The starting design is an antibody Fv against the C1q domain of rabbit collagen alpha-1(VIII). Every structure, contact and outcome described here is computed, not measured.

Target: PAYEMPAFTAELTAPFPPVGAPIKFDRLLYNGRQNYNPQTGIFTCEVPGVYYFAYHVHCKGGNVWVALFKNNEPVMYTYDEYKKGFLDQASGSAVLLLRPGDRVFLQMPSEQAAGLYAGQYVHSSFSGYLLYPM

Starting design: VH: EVQLVQSGAEVKKPGSSVKVSCKASGGIIRRYATSWVRQAPGQGLEWMGGIIVILDKTNYAQKFQGRVTITADESTSTAYMELSSLRSEDTAVYYCARGKLFPITPPIWGQGTLVTVSS VL: NFMLTQPHSVSESPGKTVTISCTRSSGSIGRNSVYWYQQRPGSAPTTVIYRNSNRPSGVPDRFSGSIDSSSNSASLTISGLKTEDEADYYCQSYDSSTKSDVFGGGTKLTVL

Here is the predicted structure of the unmutated complex.
């Protein structure tokens, strides 16, 4: 088998995941080196280096507030206001320097903004890949 | 550990306003969602509104829309609830409650503030 | 808009187990986390369960919370009842459509 680089894209299959825990994007499009765990929603760094992460979340049935975490620290926030009768998308991305064992995941911090939506033809997603090792 | 201390009891006349404060003993108000809940004598808990300072978001129960104003002062870690056009049925104990946002923690409650509206 | 319905009162003997229900009238109980508050007479509420089943530090492990999607309800279970558990209990959840917290009507627990 050829060398695989750390890279993944995962989609959310059910709407309205719970707040206060890593969001489990459970349908894999790709998961090189198996560093993303769809059962926990957590990317765990194996190869030290500089990584790119992106997420695209849909807002329906409530506001959406998500935070990108590196370990126990939120490093980026994205918010979208739900308007009744509308479906909307918000996204964020970040470049992060990671060491082996570092964890990266998305989490919703508030019951008041947990309208993260997923549907048959409307996909919310989380992706990441190694830019270069260090 | 954070504790919430509310302002003292008040006696008010119908038509006036009351402003109740809720101060944290050590928490940064931006990291908390703050809710205001009242309880009329012999009755259950009734949500009035809440604020998330970091999002600049305030929400009010429809019943109180137009009469209630919720604000926060970050320099003193104090949240305020002001209820205007008071009526006798506004006689209640007014509570604040706060839960941390990162990570989510169990809400803690202030001791309550009795507001009596005498006709 | 949904309501949370609790029984008005429940009673049980010391040492026994009681379960207090909290039924959501529309939409799934699993859509928003459920919180449980204990209020002793003359006192402010305190949190005994948050995010469905988590106990705050200092709450005895005889308190537990659960969700049942088939009955669209949450439950607070108190085992090994003690007289100090005599209190009013409220469930609470968030309604995304009205952007409001919703409280159940409260349940008076009597320990006989």
């Amino acid at each position: 088998p050829a060398y695989e680089m750390p890279a993944f894209t995962a989609e959310l299959t059910a709407p309205f995941p719970p707040v206060g825990a890593p969001i489990k994007f459970d349908r894999l499009l790709y998961n090189g080196r198996q560093n993303y765990n769809p059962q926990t929603g957590i990317f765990t760094c194996e190869v030290p280096g500089v990584y790119y992460f992106a997420y695209h979340v849909h807002c329906k049935g409530g506001n959406v507030w998500v935070a990108l975490f590196k370990n126990n620290e939120p490093v980026m926030y994205t918010y979208d206001e739900y308007k009744k009768g509308f479906l909307d998308q918000a996204s964020g991305s970040a470049v992060l320097l990671l060491r082996p064992g570092d964890r990266v995941f998305l989490q919703m911090p508030s019951e008041q903004a947990a309208g993260l939506y997923a549907g048959q033809y409307v996909h919310s997603s989380f992706s990441g890949y190694l830019l270069y090792p260090m | 550990e954070v504790q919430l201390v509310q302002s003292g009891a008040e006696v008010k006349k119908p038509g006036s306003s009351v402003k109740v404060s809720c101060k944290a003993s050590g928490g940064i108000i931006r990291r908390y969602a703050t809710s205001w809940v009242r309880q009329a004598p012999g009755q259950g808990l009734e949500w009035m509104g809440g604020i998330i300072v970091i999002l600049d978001k305030t929400n009010y129960a429809q019943k109180f829309q137009g009469r209630v104003t919720i604000t926060a002062d970050e320099s003193t870690s104090t949240a305020y609830m002001e209820l205007s056009s008071l009526r006798s049925e506004d006689t209640a104990v007014y509570y604040c409650a706060r839960g941390k946002l990162f990570p989510i923690t169990p809400p803690i409650w202030g001791q309550g503030t009795l507001v009596t509206v005498s006709s | 808009n949904f309501m949370l319905t609790q029984p008005h009162s429940v009673s049980e003997s010391p040492g026994k187990t009681v379960t207090i229900s909290c039924t959501r009238s529309s939409g799934s109980i699993g859509r928003n986390s459920v919180y449980w508050y204990q209020q002793r007479p003359g006192s402010a509420p305190t949190t005994v369960i948050y995010r469905n089943s988590n106990r705050p530090s200092g709450v005895p492990d005889r308190f537990s919370g659960s969700i049942d999607s088939s009955s669209n309800s949450a439950s607070l279970t108190i085992s090994g009842l003690k007289t100090e558990d005599e209190a009013d209990y409220y469930c609470q959840s968030y309604d995304s459509s009205t952007k409001s917290d919703v409280f159940g009507g409260g349940t008076k627990l009597t320990v006989l």

Numbering is sequential along each chain. Antibody residues are marked heavy or light, and unmarked residues belong to the target.

The heavy chain covers a hydrophobic face: heavy I54, L55, L101 and F102 surround the target's W65, and heavy I104 rests on V19, G20 and P109. Light S33 and Y35 hydrogen-bond to the target's E111, light Y94 lies against E111 and Q112, and light R31 reaches F16 and G61. Heavy K57 and light K99 form salt bridges with E81.

## Mutant 1

What happens with heavy K to H at position 57, plus light N to R at 32, Y to K at 35 and Y to T at 94?

The mutant scores far below the start. It cannot be placed reliably, so its contacts are unknown. Removing both tyrosines beside E111 and a lysine paired with E81 may be responsible.

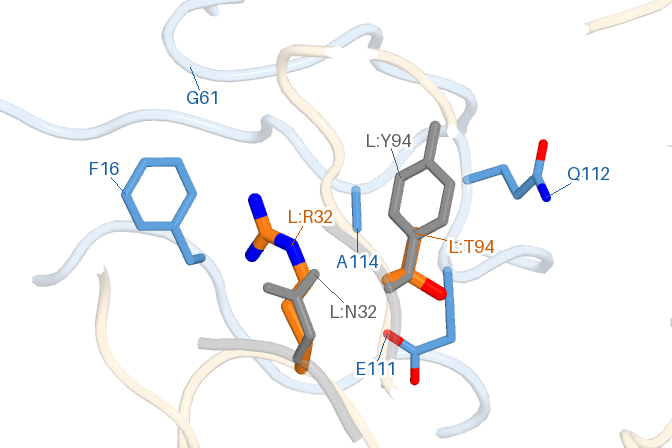
Light Y to T at 94 and N to R at 32 near target E111 and Q112, with old side chains gray, new ones orange and target residues blue. Each close-up shows one of several predicted models, with close polar atoms joined by dashes; only those that persist from model to model count as bonds in the text.

## Mutant 2

How does the design fare with heavy R to Y at position 31 and I to A at 104, plus light G to E at 30 and K to S at 99?

It ranks lower. Heavy A104 only grazes P109, probably too small to cover isoleucine's patch, and light S99 gives up the E81 salt bridge. The other changed positions make no lasting contact.

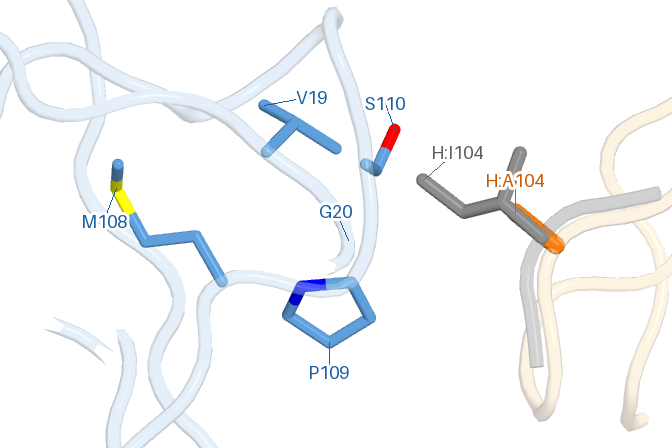
Heavy I to A at 104 near target V19, G20 and P109.

## Mutant 3

What about heavy I to S at position 52, with light R to I at 31, Y to N at 35 and K to H at 99?

These changes are predicted to be severely damaging. No dependable arrangement emerges, leaving the cause uncertain, but the replaced residues all made contacts, spanning Q112, F16, G61, E111 and E81.

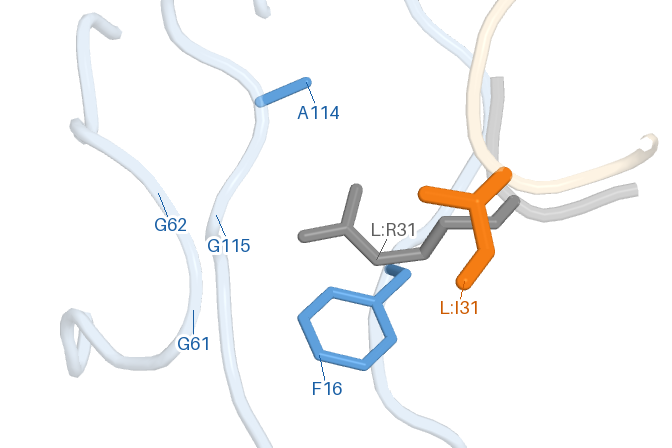
Light R to I at 31 near target F16 and G61.

## Mutant 4

What follows from heavy L to V at position 55 and I to N at 104?

The pair is predicted to diminish binding. Heavy V55 still meets W65 and Y79. Heavy N104 trades packing for a hydrogen bond to the P109 backbone, and heavy F102 loses P74. A polar contact may be poor compensation on this nonpolar patch.

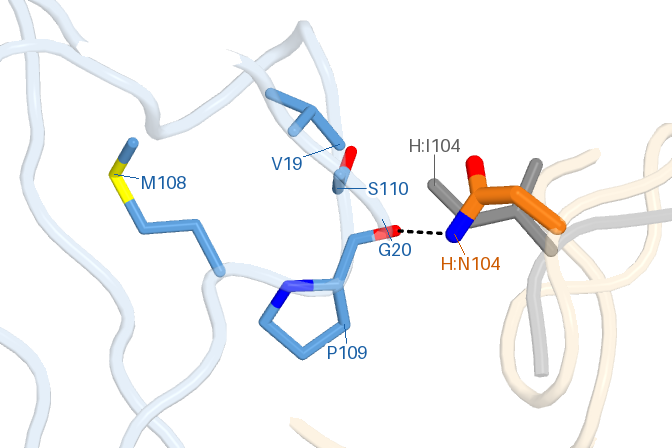
Heavy I to N at 104 near target V19, G20 and P109.

## Mutant 5

Where does heavy L to V at position 101 rank, alongside light R to M at 31, S to L at 96 and K to R at 99?

It ranks far lower than the start. The complex is too uncertain to interpret, though the changes put at risk heavy L101's contact with W65 and light R31's hold on F16 and G61.

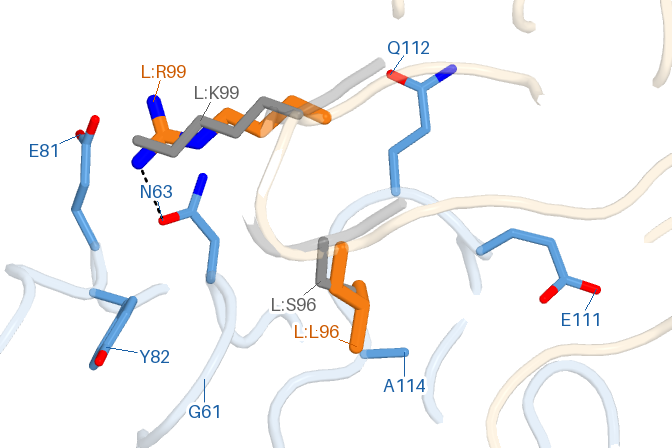
Light S to L at 96 and K to R at 99 near target G61, N63 and E81.

## Mutant 6

What comes of light N to H at position 32, S to Y at 33, R to F at 51 and Y to K at 94?

This mutant scores far below the start. Light Y33 and F51 meet the target's V19, and light K94 pairs with E111. However, light S33's hydrogen bonds to E111, light R51's to G20 and heavy I104's packing against V19 disappear. The new rings may crowd the heavy chain.

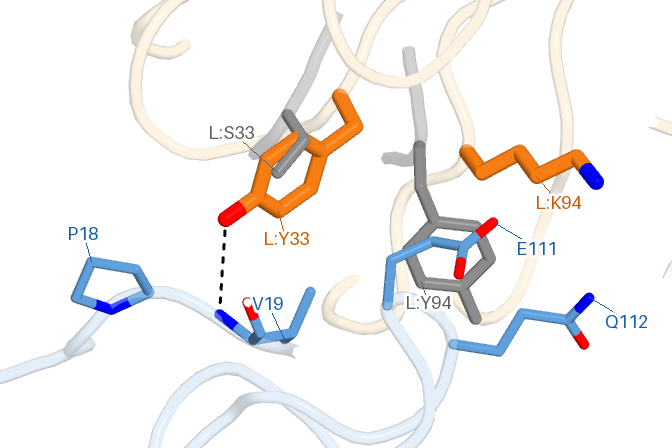
Light S to Y at 33 and Y to K at 94 near target V19, E111 and Q112.

## Mutant 7

How do light R to E at position 31 and S to A at 33 compare?

They are predicted to be damaging. Light E31 leaves F16 and G61, plausibly because glutamate cannot donate arginine's hydrogen bond. Light A33 touches E111 without hydrogen-bonding, and new salt bridges elsewhere apparently fail to compensate.

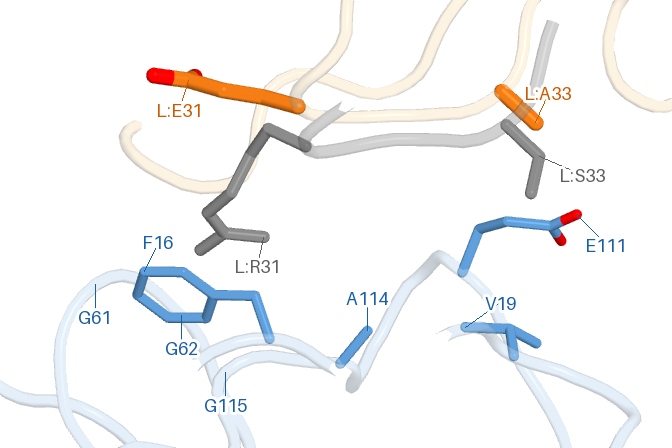
Light R to E at 31 and S to A at 33 near target F16, G61 and E111.

## Mutant 8

What do heavy I to M at position 52 and light K to E at 99 do?

They are predicted to boost binding, and both carry forward. Heavy M52 keeps the Q112 contact. Light E99 gains a hydrogen bond to N63 but replaces a salt bridge with a like charge near E81, so the contacts do not readily explain the gain.

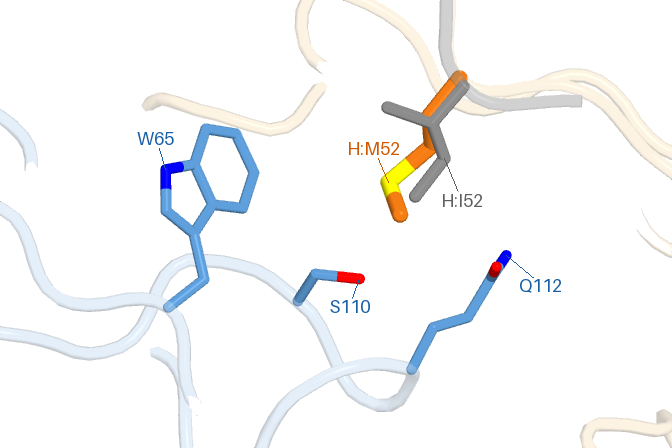
Heavy I to M at 52 near target W65, S110 and Q112.

## Mutant 9

What happens on adding heavy L to I at position 55 and T to S at 105, with light S to N at 96 and D to Y at 101?

The mutant scores above the best design so far and replaces it. Heavy I55 retains W65 and Y79, while heavy S105 and light N96 make little or no contact. Light Y101 now meets Q112, heavy I54 reaches Y77 and heavy L101 reaches P109. This added packing may outweigh some lost at G20 and E111.

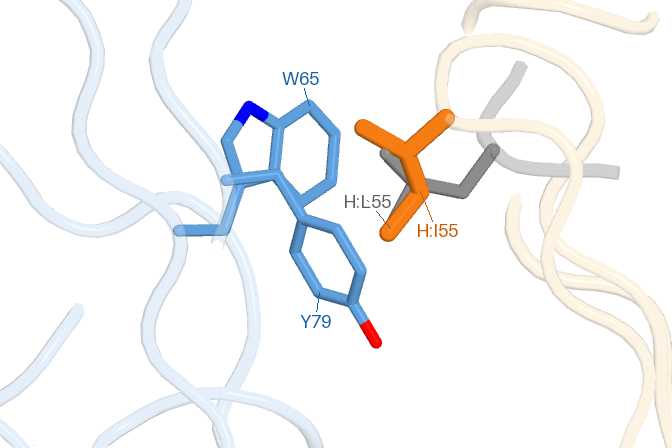
Heavy L to I at 55 near target W65 and Y79.

## Mutant 10

What about heavy M to T at position 52, I to W at 54, I to M at 55 and K to N at 57?

Predicted binding diminishes sharply. Heavy W54 and M55 keep their positions' aromatic partners, but heavy T52 loses W65, and heavy N57 exchanges the E81 salt bridge for a hydrogen bond to Q112. Light Y35 also leaves E111, suggesting a disturbance across both chains.

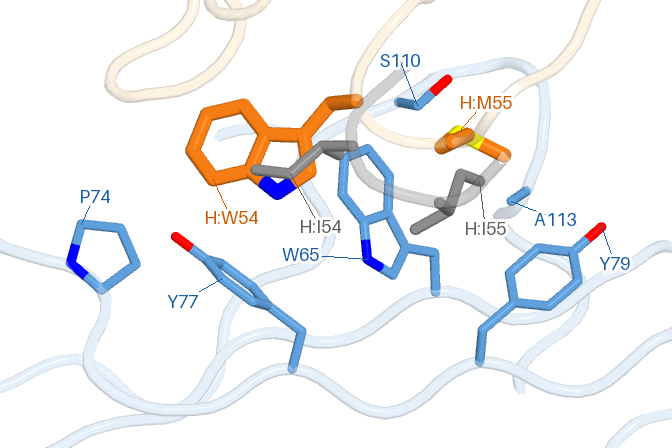
Heavy I to W at 54 and I to M at 55 near target W65, Y77 and Y79.

## Mutant 11

How do light E to D at position 99 and Y to D at 101 fare?

The mutant ranks about level with the best design so far and is not kept. The N63 hydrogen bond and the ring against Q112 go, perhaps offset by heavy M52 reaching S110 and heavy K57 reaching Y79.

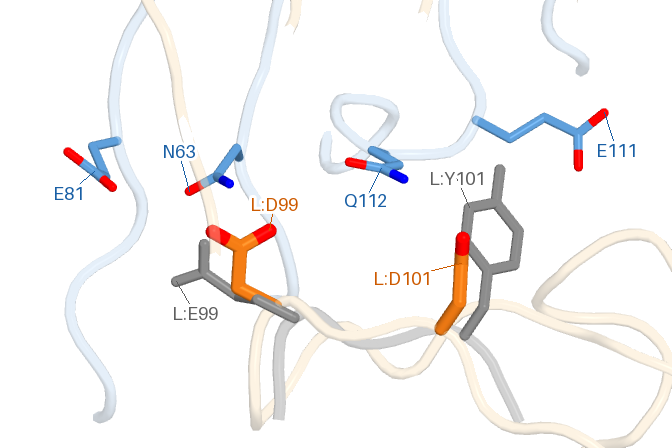
Light E to D at 99 and Y to D at 101 near target N63, E81 and Q112.

## Mutant 12

What results from heavy R to K at position 31 and light E to T at 99?

The pair is predicted to be tolerated, without gain, and is left behind. Heavy K31 loses arginine's salt bridge to E73, and light T99 only brushes N63, suggesting that neither interaction is essential.

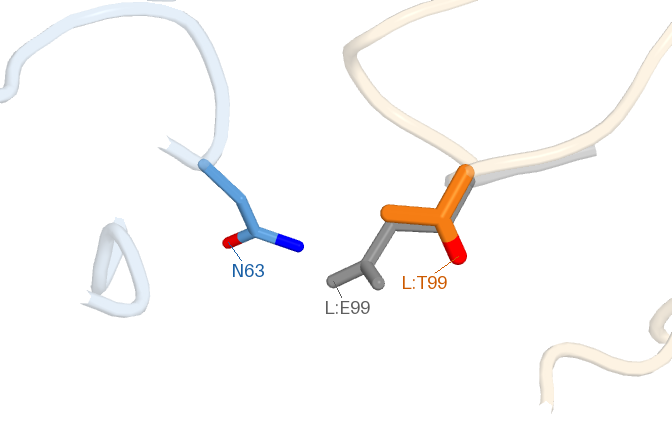
Light E to T at 99 near target N63.

## Mutant 13

Where do heavy I to Y at position 55 and light S to G at 33 leave the design?

It ranks far lower. Heavy Y55 swaps Y79 for P109, while heavy I54 and L101 lose the target's W65, as though the ring displaces them. Light G33 bonds to E111 only through its backbone and may share responsibility.

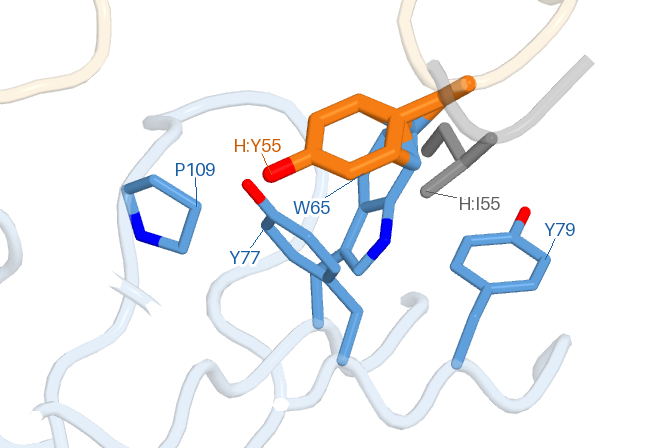
Heavy I to Y at 55 near target W65, Y79 and P109.

## Mutant 14

What is the effect of heavy I to P at position 28 and P to R at 103?

The changes are predicted to be slightly advantageous, and both are kept. Neither position steadily touches the target, before or after. Heavy F102 gains a backbone-to-backbone hydrogen bond with P109 while losing W65, so altered loop shape may be the reason.

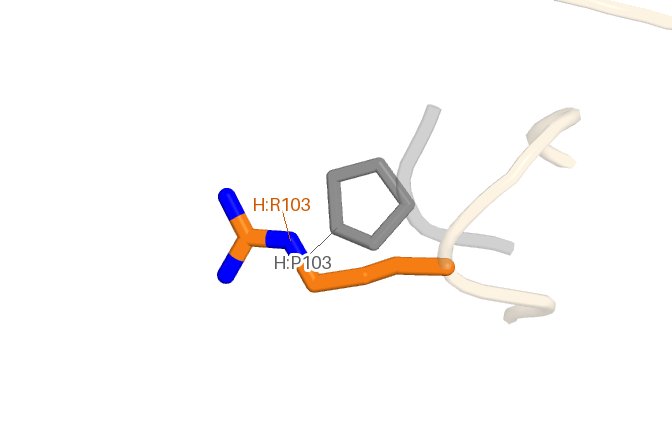
Heavy P to R at 103, with no target residue near enough to show.

## Mutant 15

What do light S to D at position 33 and N to S at 96 bring?

The mutant scores about the same and is not adopted. Light D33 puts a negative charge near E111, and light S96 loosens the G62 contact. New packing by heavy F102 against A67 and Q107 may balance this.

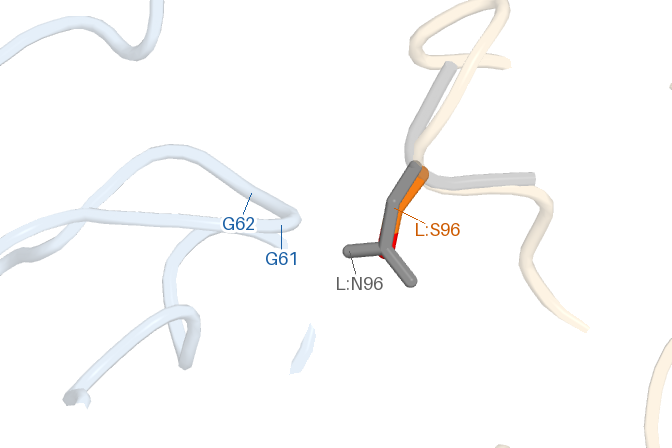
Light N to S at 96 near target G61 and G62.

## Mutant 16

How does heavy K to V at position 57 fare with light N to Y at 96?

It scores below the best design so far. Heavy V57 touches Y79, and light Y96 adds contacts with Q112 and the E111 backbone. Losing the E81 salt bridge plausibly outweighs these gains.

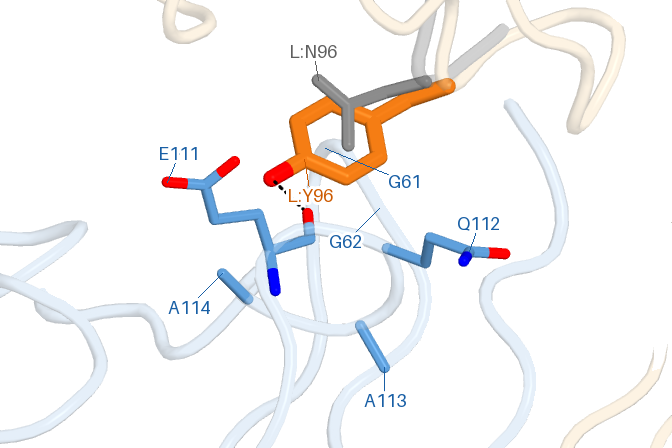
Light N to Y at 96 near target G62, E111 and Q112.

## What the predictions favor

The overall best is mutant 14, which includes the changes from mutants 8 and 9 and ranks far higher than the start, with a confidently predicted interface.

Final design: VH: EVQLVQSGAEVKKPGSSVKVSCKASGGPIRRYATSWVRQAPGQGLEWMGGIMVIIDKTNYAQKFQGRVTITADESTSTAYMELSSLRSEDTAVYYCARGKLFRISPPIWGQGTLVTVSS VL: NFMLTQPHSVSESPGKTVTISCTRSSGSIGRNSVYWYQQRPGSAPTTVIYRNSNRPSGVPDRFSGSIDSSSNSASLTISGLKTEDEADYYCQSYDNSTESYVFGGGTKLTVL

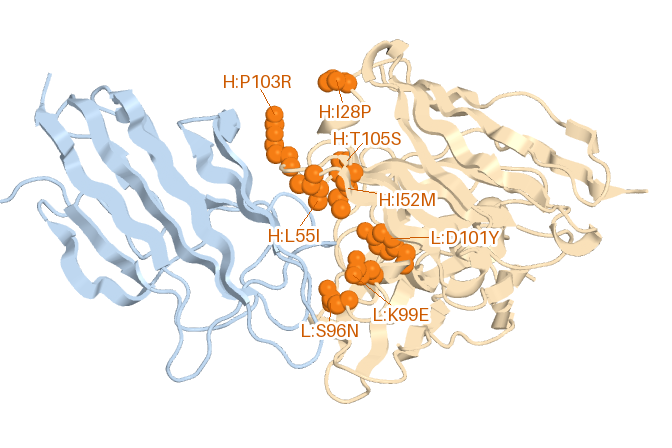
The final complex, with the target pale blue, the antibody pale orange and changed side chains as orange spheres.

Every mutant combines changes, so preferences at single positions are inferences. Around the target's W65, the predictions favor medium-sized hydrophobic side chains: heavy M52, I54, I55 and L101. Aromatic heavy F102 covers F69, P74, Y77 and P109, and nonpolar heavy I104 meets V19.

The favored polar anchors are a positive heavy K57 opposite E81, a hydrogen-bond donor in light R31 at G61, and tyrosines at light 35 and 94 against E111 and Q112. Light 99 looks more permissive, accepting E, D or T.

The predictions argue against replacing those anchors, shrinking heavy 52, making heavy 104 small or polar, or adding bulky rings at heavy 54, heavy 55 or light 33.